# Variants of a minibinder against TsaE

The target is the tRNA threonylcarbamoyladenosine biosynthesis protein TsaE from Bacteroidota.

Target sequence: MILNASSVSDLPGIAKQIVSHAGNTRIFLFYGDMGAGKTTLIKQLCNELDSSDNITSPTFSIVNEYAGPNKIYHFDFYRLKNQNEALDLGAEEYFYSGNYCFIEWPEKIPDLLPDNYIRVTIAQQADNSRNITVDKV

Starting binder sequence: MSEAEEMVEYVRRMFEERRKKMMRYADLYREALERGGAEAERVRQQVARTAVAYGYQKLKERFPGLSEEEHKAALRERADRWLAEEAR

Modelled complex:
Amino acid sequence: MILNASSVSDLPGIAKQIVSHAGNTRIFLFYGDMGAGKTTLIKQLCNELDSSDNITSPTFSIVNEYAGPNKIYHFDFYRLKNQNEALDLGAEEYFYSGNYCFIEWPEKIPDLLPDNYIRVTIAQQADNSRNITVDKV
Amino acid sequence: MSEAEEMVEYVRRMFEERRKKMMRYADLYREALERGGAEAERVRQQVARTAVAYGYQKLKERFPGLSEEEHKAALRERADRWLAEEAR
Repeated sequence: MILNASSVSDLPGIAKQIVSHAGNTRIFLFYGDMGAGKTTLIKQLCNELDSSDNITSPTFSIVNEYAGPNKIYHFDFYRLKNQNEALDLGAEEYFYSGNYCFIEWPEKIPDLLPDNYIRVTIAQQADNSRNITVDKV
Repeated sequence: MSEAEEMVEYVRRMFEERRKKMMRYADLYREALERGGAEAERVRQQVARTAVAYGYQKLKERFPGLSEEEHKAALRERADRWLAEEAR
């Protein structure tokens, strides 16, 4: 599935389409360069899932938990030194908990990725729009 | 073969299918043993919890005639055996 966001105002509709496309799959991997809009899109997905928490990238904690009718774990592995750090945090316990997991910088844990997930790739275009590719794996 | 025996074999295959990940846990446990028994015990318990998290729902669906305790025990026992065999 390929979506285009000309501005931030397109993201609520895009988030709704992504949640619908995901079905029962609750693990989401976000690929894209720094500044591509991964955290901004995650905010919109959390809003679609009725989270009332303040959504920010978990820069130092590596994982945030957001309350709501759907519990959400938000990971940012950008600062991860090595995969064993993610093992020590119990990352796989979160992945298999049955709750939503939104994972930024999944390329930092190539050996720990679950077998099934939604892959979301955000690419900034020359006109500053975003191309958002969504694959079910 | 009994349902319990079938489950044990199913769990064995489950660990083999994720061997790459399980070898990283064995490495972590081996390193923890060098640091001391308390650290090794922390890692052992984490691996057991992870095995339950990964496998419990699969076992419940595949072997609904067995109890929750039997499902979780099979996963924990296989995790302990994996560490004993691979982290020496």

All structures and binding effects described here are computed predictions, and nothing has been measured.

1. Mutating the binder's tyrosine 25 to alanine and tyrosine 54 to isoleucine is predicted to weaken binding. In the starting design, Tyr25 rests on target Leu87 and hydrogen-bonds to target Glu92, while Tyr54 lies against target Tyr96. The variant cannot be placed confidently, perhaps because smaller side chains leave these surfaces uncovered. The starting design remains the current lead.

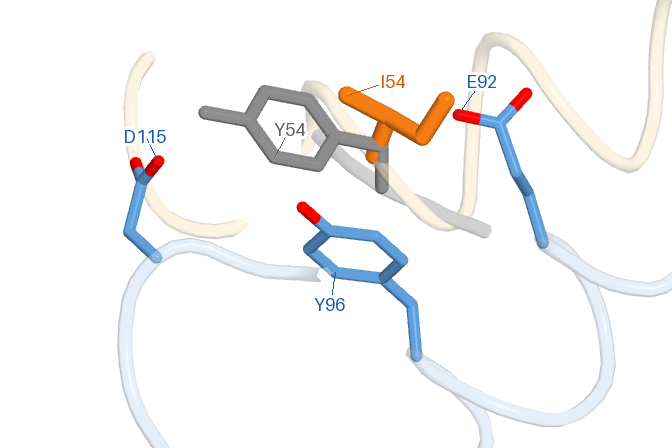
Tyrosine 54 to isoleucine, with the old side chain gray, the new one orange, and target Glu92, Tyr96 and Asp115 blue. Only one of the repeated predictions is pictured each time, with dashes for its possible hydrogen bonds; some don't hold up in repeat predictions, and the text doesn't count them.

2. With leucine 28 to glutamine and arginine 49 to lysine, the variant ranks lower. In the current lead, Leu28 meets target Leu87 and Arg49 forms a salt bridge with target Glu93. Glutamine is more polar and lysine shorter, but without a reliable pose the cause stays open.

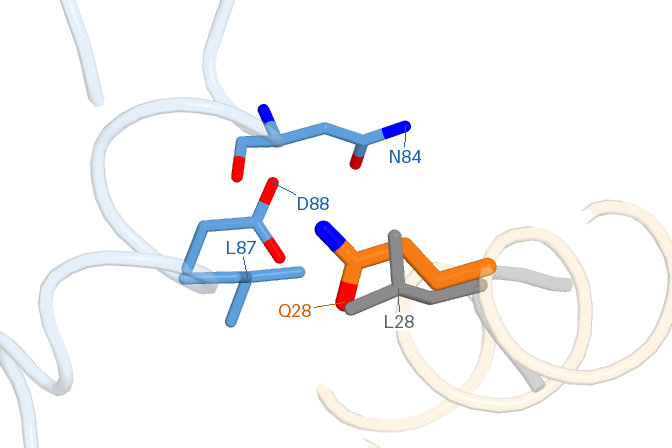
Leucine 28 to glutamine, overlaid on the earlier design's pose, with target Asn84, Leu87 and Asp88.

3. Arginine 49 to histidine with alanine 53 to leucine is computed to be unfavorable. Mostly neutral histidine probably suits target Glu93 poorly, and leucine may crowd the spot where Ala53 grazes target Glu93 and Tyr96. The new contacts are uncertain.

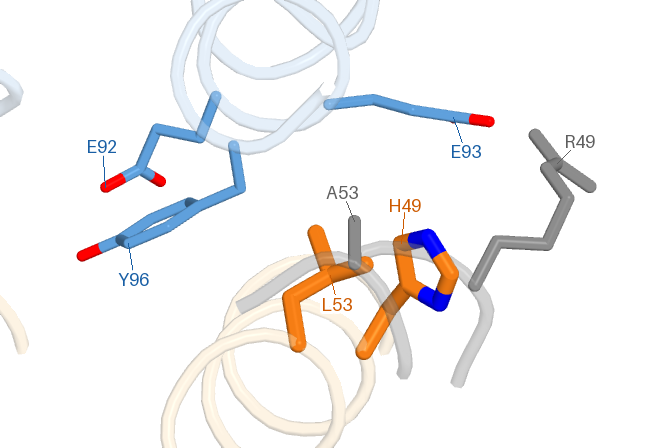
Alanine 53 to leucine and arginine 49 to histidine, with target Glu92, Glu93 and Tyr96.

4. Arginine 12 to glutamate with arginine 24 to leucine is predicted to strengthen binding greatly. Position 12 has no lasting target contact in either form. Arg24, on the first helix, lies against target Gln83, Leu87 and Asp111, forming a salt bridge with the last, whereas Leu24 only brushes this patch. The contacts do not explain the gain, although leucine may be easier to bury near target Leu87 and Leu112. Both mutations are carried into the current lead.

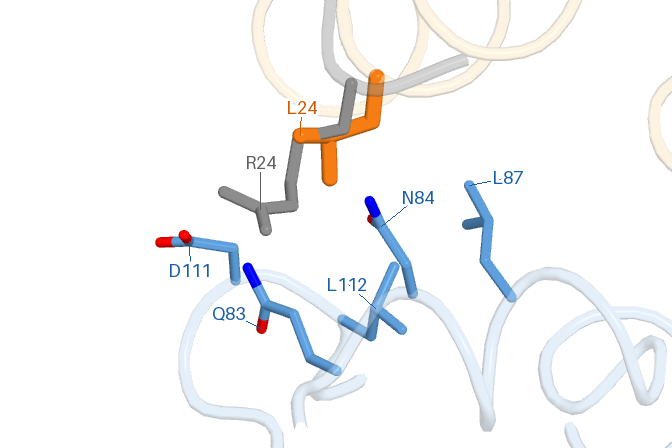
Arginine 24 to leucine, with target Gln83, Asn84, Leu87, Asp111 and Leu112.

5. A variant with lysine 21 to arginine and tyrosine 25 to glutamate ranks far lower. In the current lead, Lys21 leans on target Leu112 and hydrogen-bonds to the backbone of target Leu113. No dependable pose emerges, but Glu25 would plausibly repel target Glu92, the tyrosine's hydrogen-bond partner.

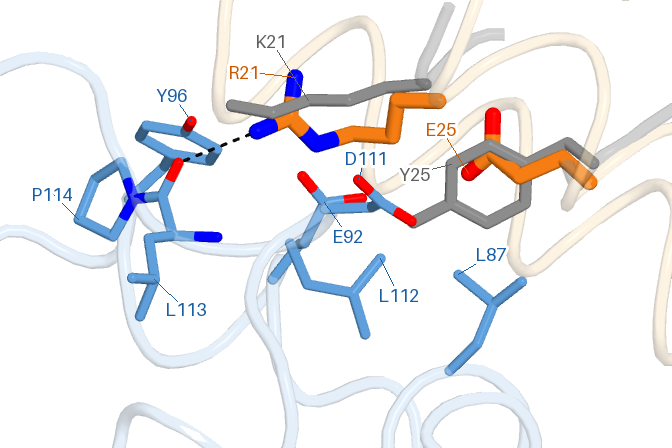
Lysine 21 to arginine and tyrosine 25 to glutamate, with target Leu87, Glu92, Tyr96, Leu112 and Leu113.

6. Alanine 4 to glutamate with alanine 48 to serine leaves predicted binding about the same. Neither position steadily touches the target before or after, which may explain the tolerance. The mutations are not kept.

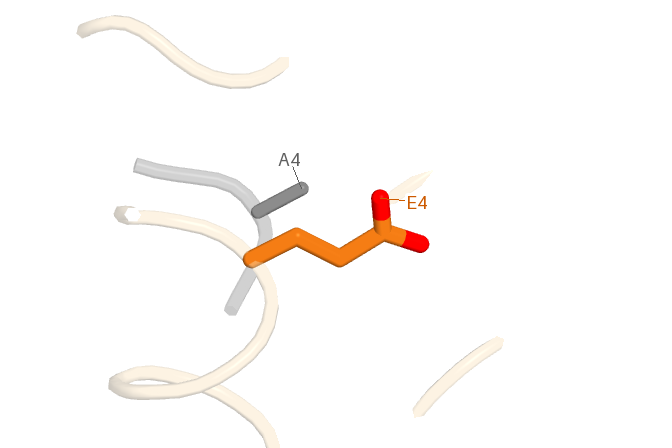
Alanine 4 to glutamate, with no target residue near enough to draw.

7. Together, lysine 21 to arginine and arginine 49 to alanine are predicted to destabilize the complex greatly. Arg21 keeps the lysine's contacts and adds polar bonds to target Glu92, Tyr96 and the Asp111 backbone. Ala49, on the second helix, loses the salt bridge to target Glu93. That loss may dominate, though Arg21 could also fit poorly despite its contacts.

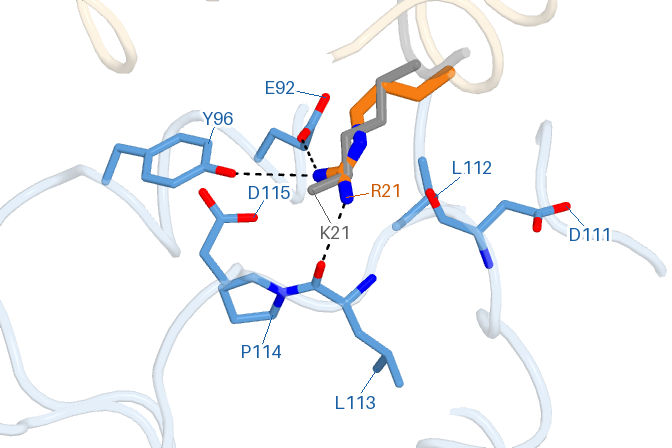
Lysine 21 to arginine, with target Glu92, Tyr96, Asp111, Leu112 and Leu113.

8. Arginine 49 to aspartate with threonine 50 to asparagine is computed to be highly unfavorable. Asp49 puts a negative charge beside target Glu93, likely turning attraction into repulsion. Binder position 50 also shifts its contact from target Glu92 to Glu93.

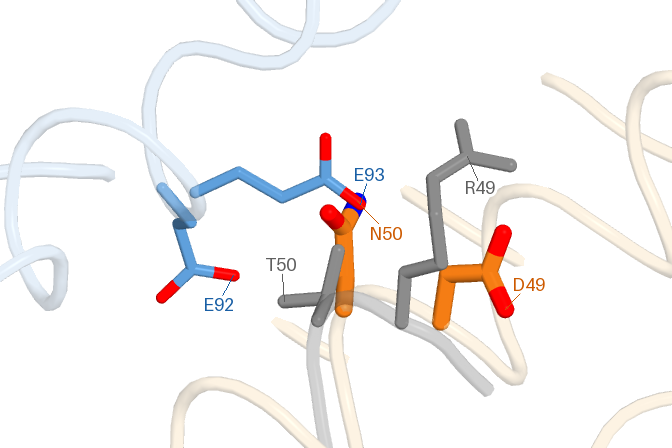
Threonine 50 to asparagine and arginine 49 to aspartate, with target Glu92 and Glu93.

9. Changing lysine 21 to alanine and tyrosine 54 to tryptophan is predicted to weaken binding sharply. Ala21 hardly reaches target Leu112 and loses the hydrogen bond to the backbone of target Leu113. Trp54 still meets target Tyr96, so the missing lysine seems the likelier cause.

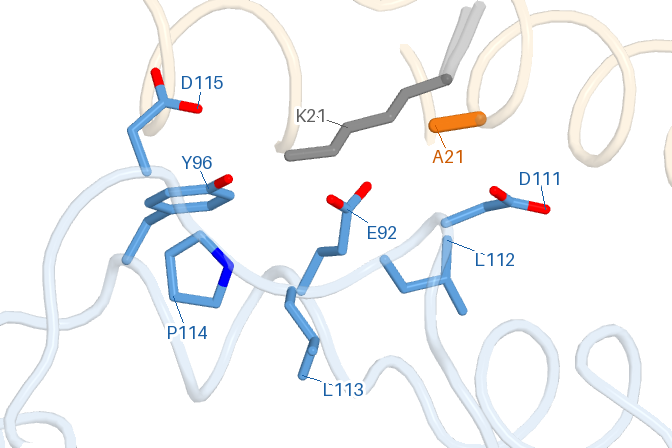
Lysine 21 to alanine, with target Glu92, Tyr96, Asp111, Leu112 and Leu113.

10. The variant carrying tyrosine 25 to methionine and arginine 42 to serine ranks far lower. Its placement is uncertain, but methionine lacks the hydroxyl that bonds to target Glu92, and serine cannot replace Arg42's salt bridge with target Asp88. Either loss could matter.

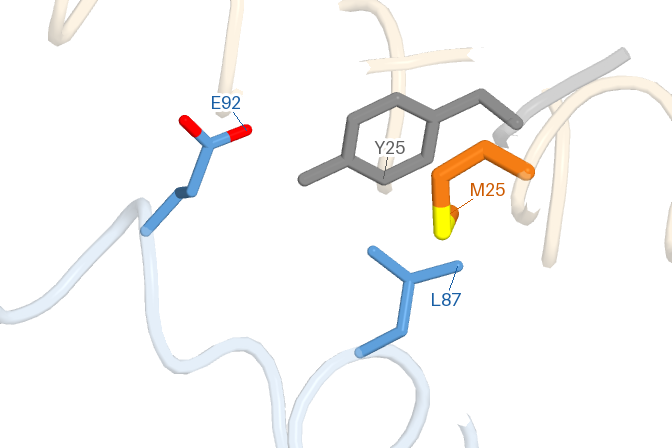
Tyrosine 25 to methionine, overlaid on the earlier design's pose, with target Leu87 and Glu92.

11. Arginine 18 to valine with tyrosine 54 to tryptophan is predicted to destabilize the complex. Val18 gives up a salt bridge to target Glu92, while Trp54 stays against target Tyr96. Binder Lys21 also loses its hydrogen bond to the target backbone. A new salt bridge from binder Lys58 to target Asp115 apparently does not compensate.

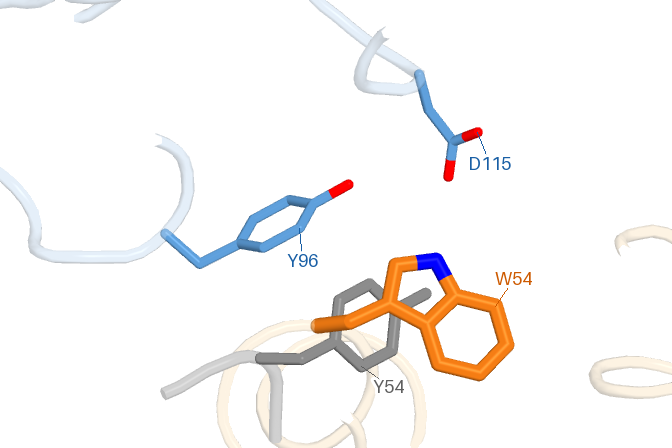
Tyrosine 54 to tryptophan, with target Tyr96 and Asp115.

12. Methionine 23 to arginine with glutamine 46 to leucine is computed to be favorable. Neither residue at 23 makes steady target contact. Position 46, on the second helix, trades a hydrogen bond to the backbone of target Leu87 for packing against target Asp88, and binder Ala53 settles against target Glu93. Closer packing may outweigh both the lost bond and the approach of binder Glu39 to like-charged target Asp88. This variant becomes the current lead.

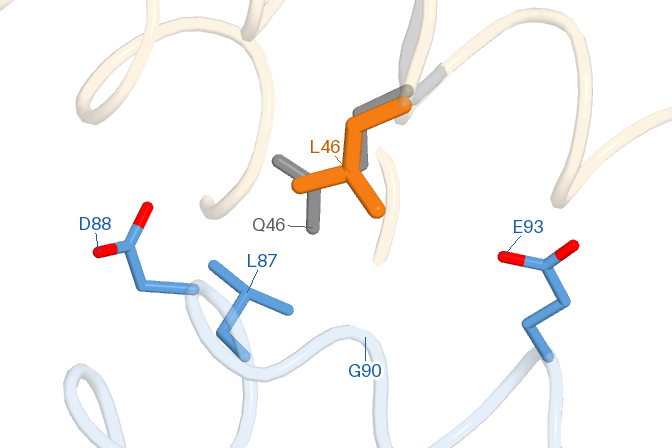
Glutamine 46 to leucine, with target Leu87, Asp88, Gly90 and Glu93.

13. Lysine 21 to tryptophan with tyrosine 25 to isoleucine is predicted to weaken binding greatly. In the current lead, both original residues engage target Glu92, by salt bridge and hydrogen bond respectively. Neither replacement offers the same chemistry, which may be why no reliable pose is found.

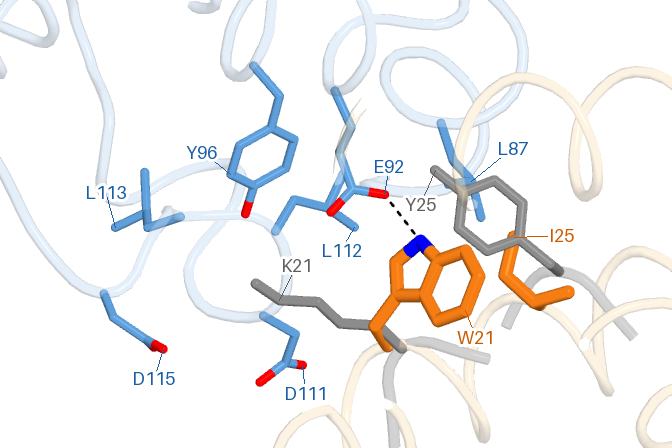
Lysine 21 to tryptophan and tyrosine 25 to isoleucine, with target Leu87, Glu92, Tyr96, Leu112 and Leu113.

14. With tyrosine 25 to glutamine and threonine 50 to tyrosine, the variant ranks far lower. Glutamine removes the ring resting on target Leu87 and Glu92, and tyrosine may be too bulky where Thr50 skims target Glu92 and Glu93. The modelled complex is too uncertain to confirm either idea.

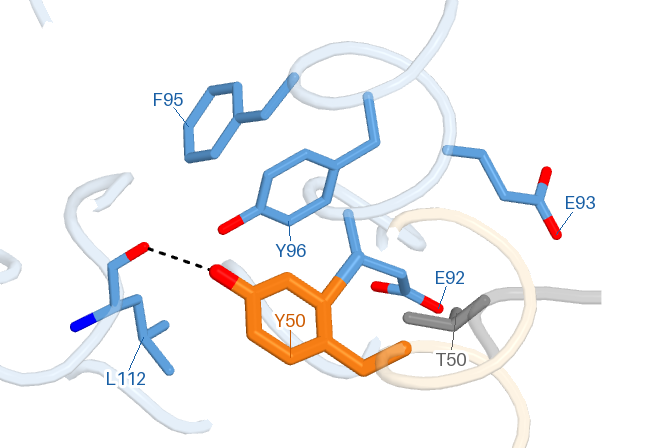
Threonine 50 to tyrosine, with target Glu92, Glu93, Phe95, Tyr96 and Leu112.

15. Arginine 18 to glutamine with leucine 46 to isoleucine is computed to be unfavorable. Ile46 keeps the contact with target Asp88, but Gln18 loses the salt bridge to target Glu92. Binder Lys21 exchanges its hydrogen bond to the target backbone for one to target Tyr96. The resemblance to variant 11 suggests that Arg18 matters.

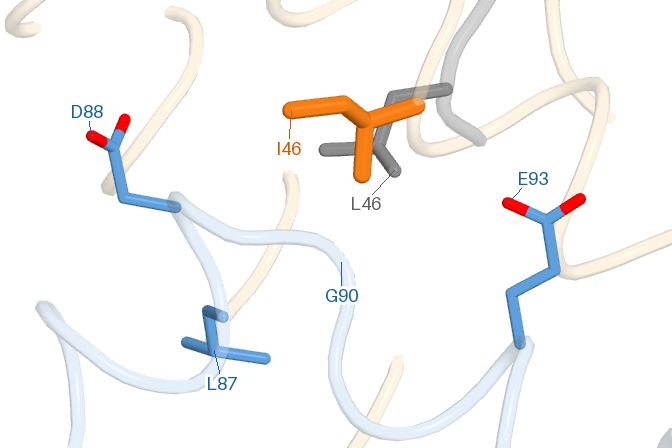
Leucine 46 to isoleucine, with target Leu87, Asp88, Gly90 and Glu93.

16. Mutating lysine 20 to glutamate and leucine 46 to glutamine is predicted to weaken binding. Gln46 regains its hydrogen bond to the backbone of target Leu87, but binder Leu28 and Ala53 lose their packing against target Asp88 and Glu93, respectively. This fits a preference for Leu46, although reversing the charge of Lys20, which grazes target Asp111, may contribute.

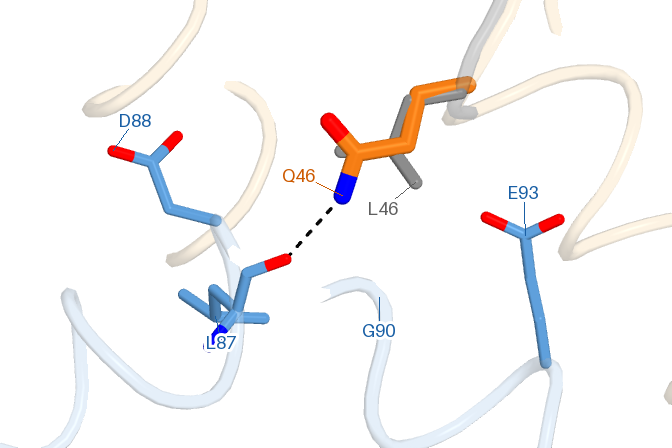
Leucine 46 to glutamine, with target Leu87, Asp88, Gly90 and Glu93.

17. Tyrosine 25 to histidine with tyrosine 54 to phenylalanine is predicted to destabilize the complex severely. His25 still touches target Leu87 and hydrogen-bonds to target Glu92, and Phe54 still meets target Tyr96. However, target Glu92 loses its packing with residue 25 and its salt bridge with binder Lys21, and binder Leu24 slips off target Leu87. Exact ring size and polarity may matter here.

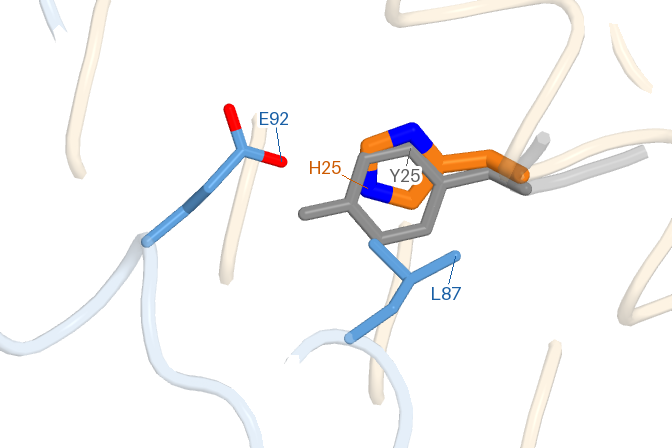
Tyrosine 25 to histidine, with target Leu87 and Glu92.

18. A variant with arginine 18 to lysine and leucine 24 to alanine ranks lower. Lys18 pairs with target Asp115 instead of Glu92, and Ala24 scarcely reaches target Leu87, where Leu24 rests in the current lead. Binder Lys21 again loses its bond to the target backbone, suggesting that charge alone may not suffice at position 18.

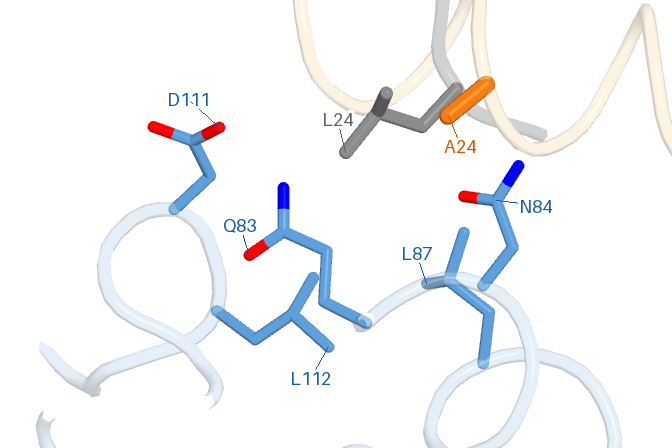
Leucine 24 to alanine, with target Gln83, Asn84, Leu87, Asp111 and Leu112.

The best design overall is variant 12, which ranks far higher than the start and has a confidently predicted interface. It carries arginine 12 to glutamate, methionine 23 to arginine, arginine 24 to leucine and glutamine 46 to leucine.

Final binder sequence: MSEAEEMVEYVERMFEERRKKMRLYADLYREALERGGAEAERVRQLVARTAVAYGYQKLKERFPGLSEEEHKAALRERADRWLAEEAR

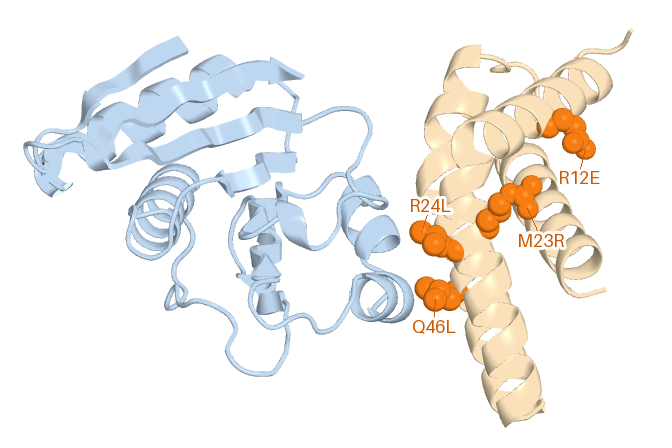
The final complex, with the target pale blue, the binder pale orange and side chains differing from the start as orange spheres.

Because every variant pairs two mutations, preferences at single positions are inferences. The predictions favor long, positive side chains facing the target's acidic patch: binder Arg18 and Lys21 at target Glu92, Arg42 at target Asp88, and Arg49 at target Glu93. Lys21 also reaches the backbone of target Leu113. They favor tyrosine at binder position 25, with its ring on target Leu87 and its hydroxyl at target Glu92, and at 54, against target Tyr96. Leucines at binder positions 24, 28 and 46 cover target Leu87 and Asp88.

The predictions disfavor replacing binder Arg18, Lys21, Tyr25 or Arg49, even with similar residues, as well as placing acids at 25 or 49 or adding bulk at 50 or 53. At 24 and 46, they favor designs with leucine even at the cost of a salt bridge or hydrogen bond.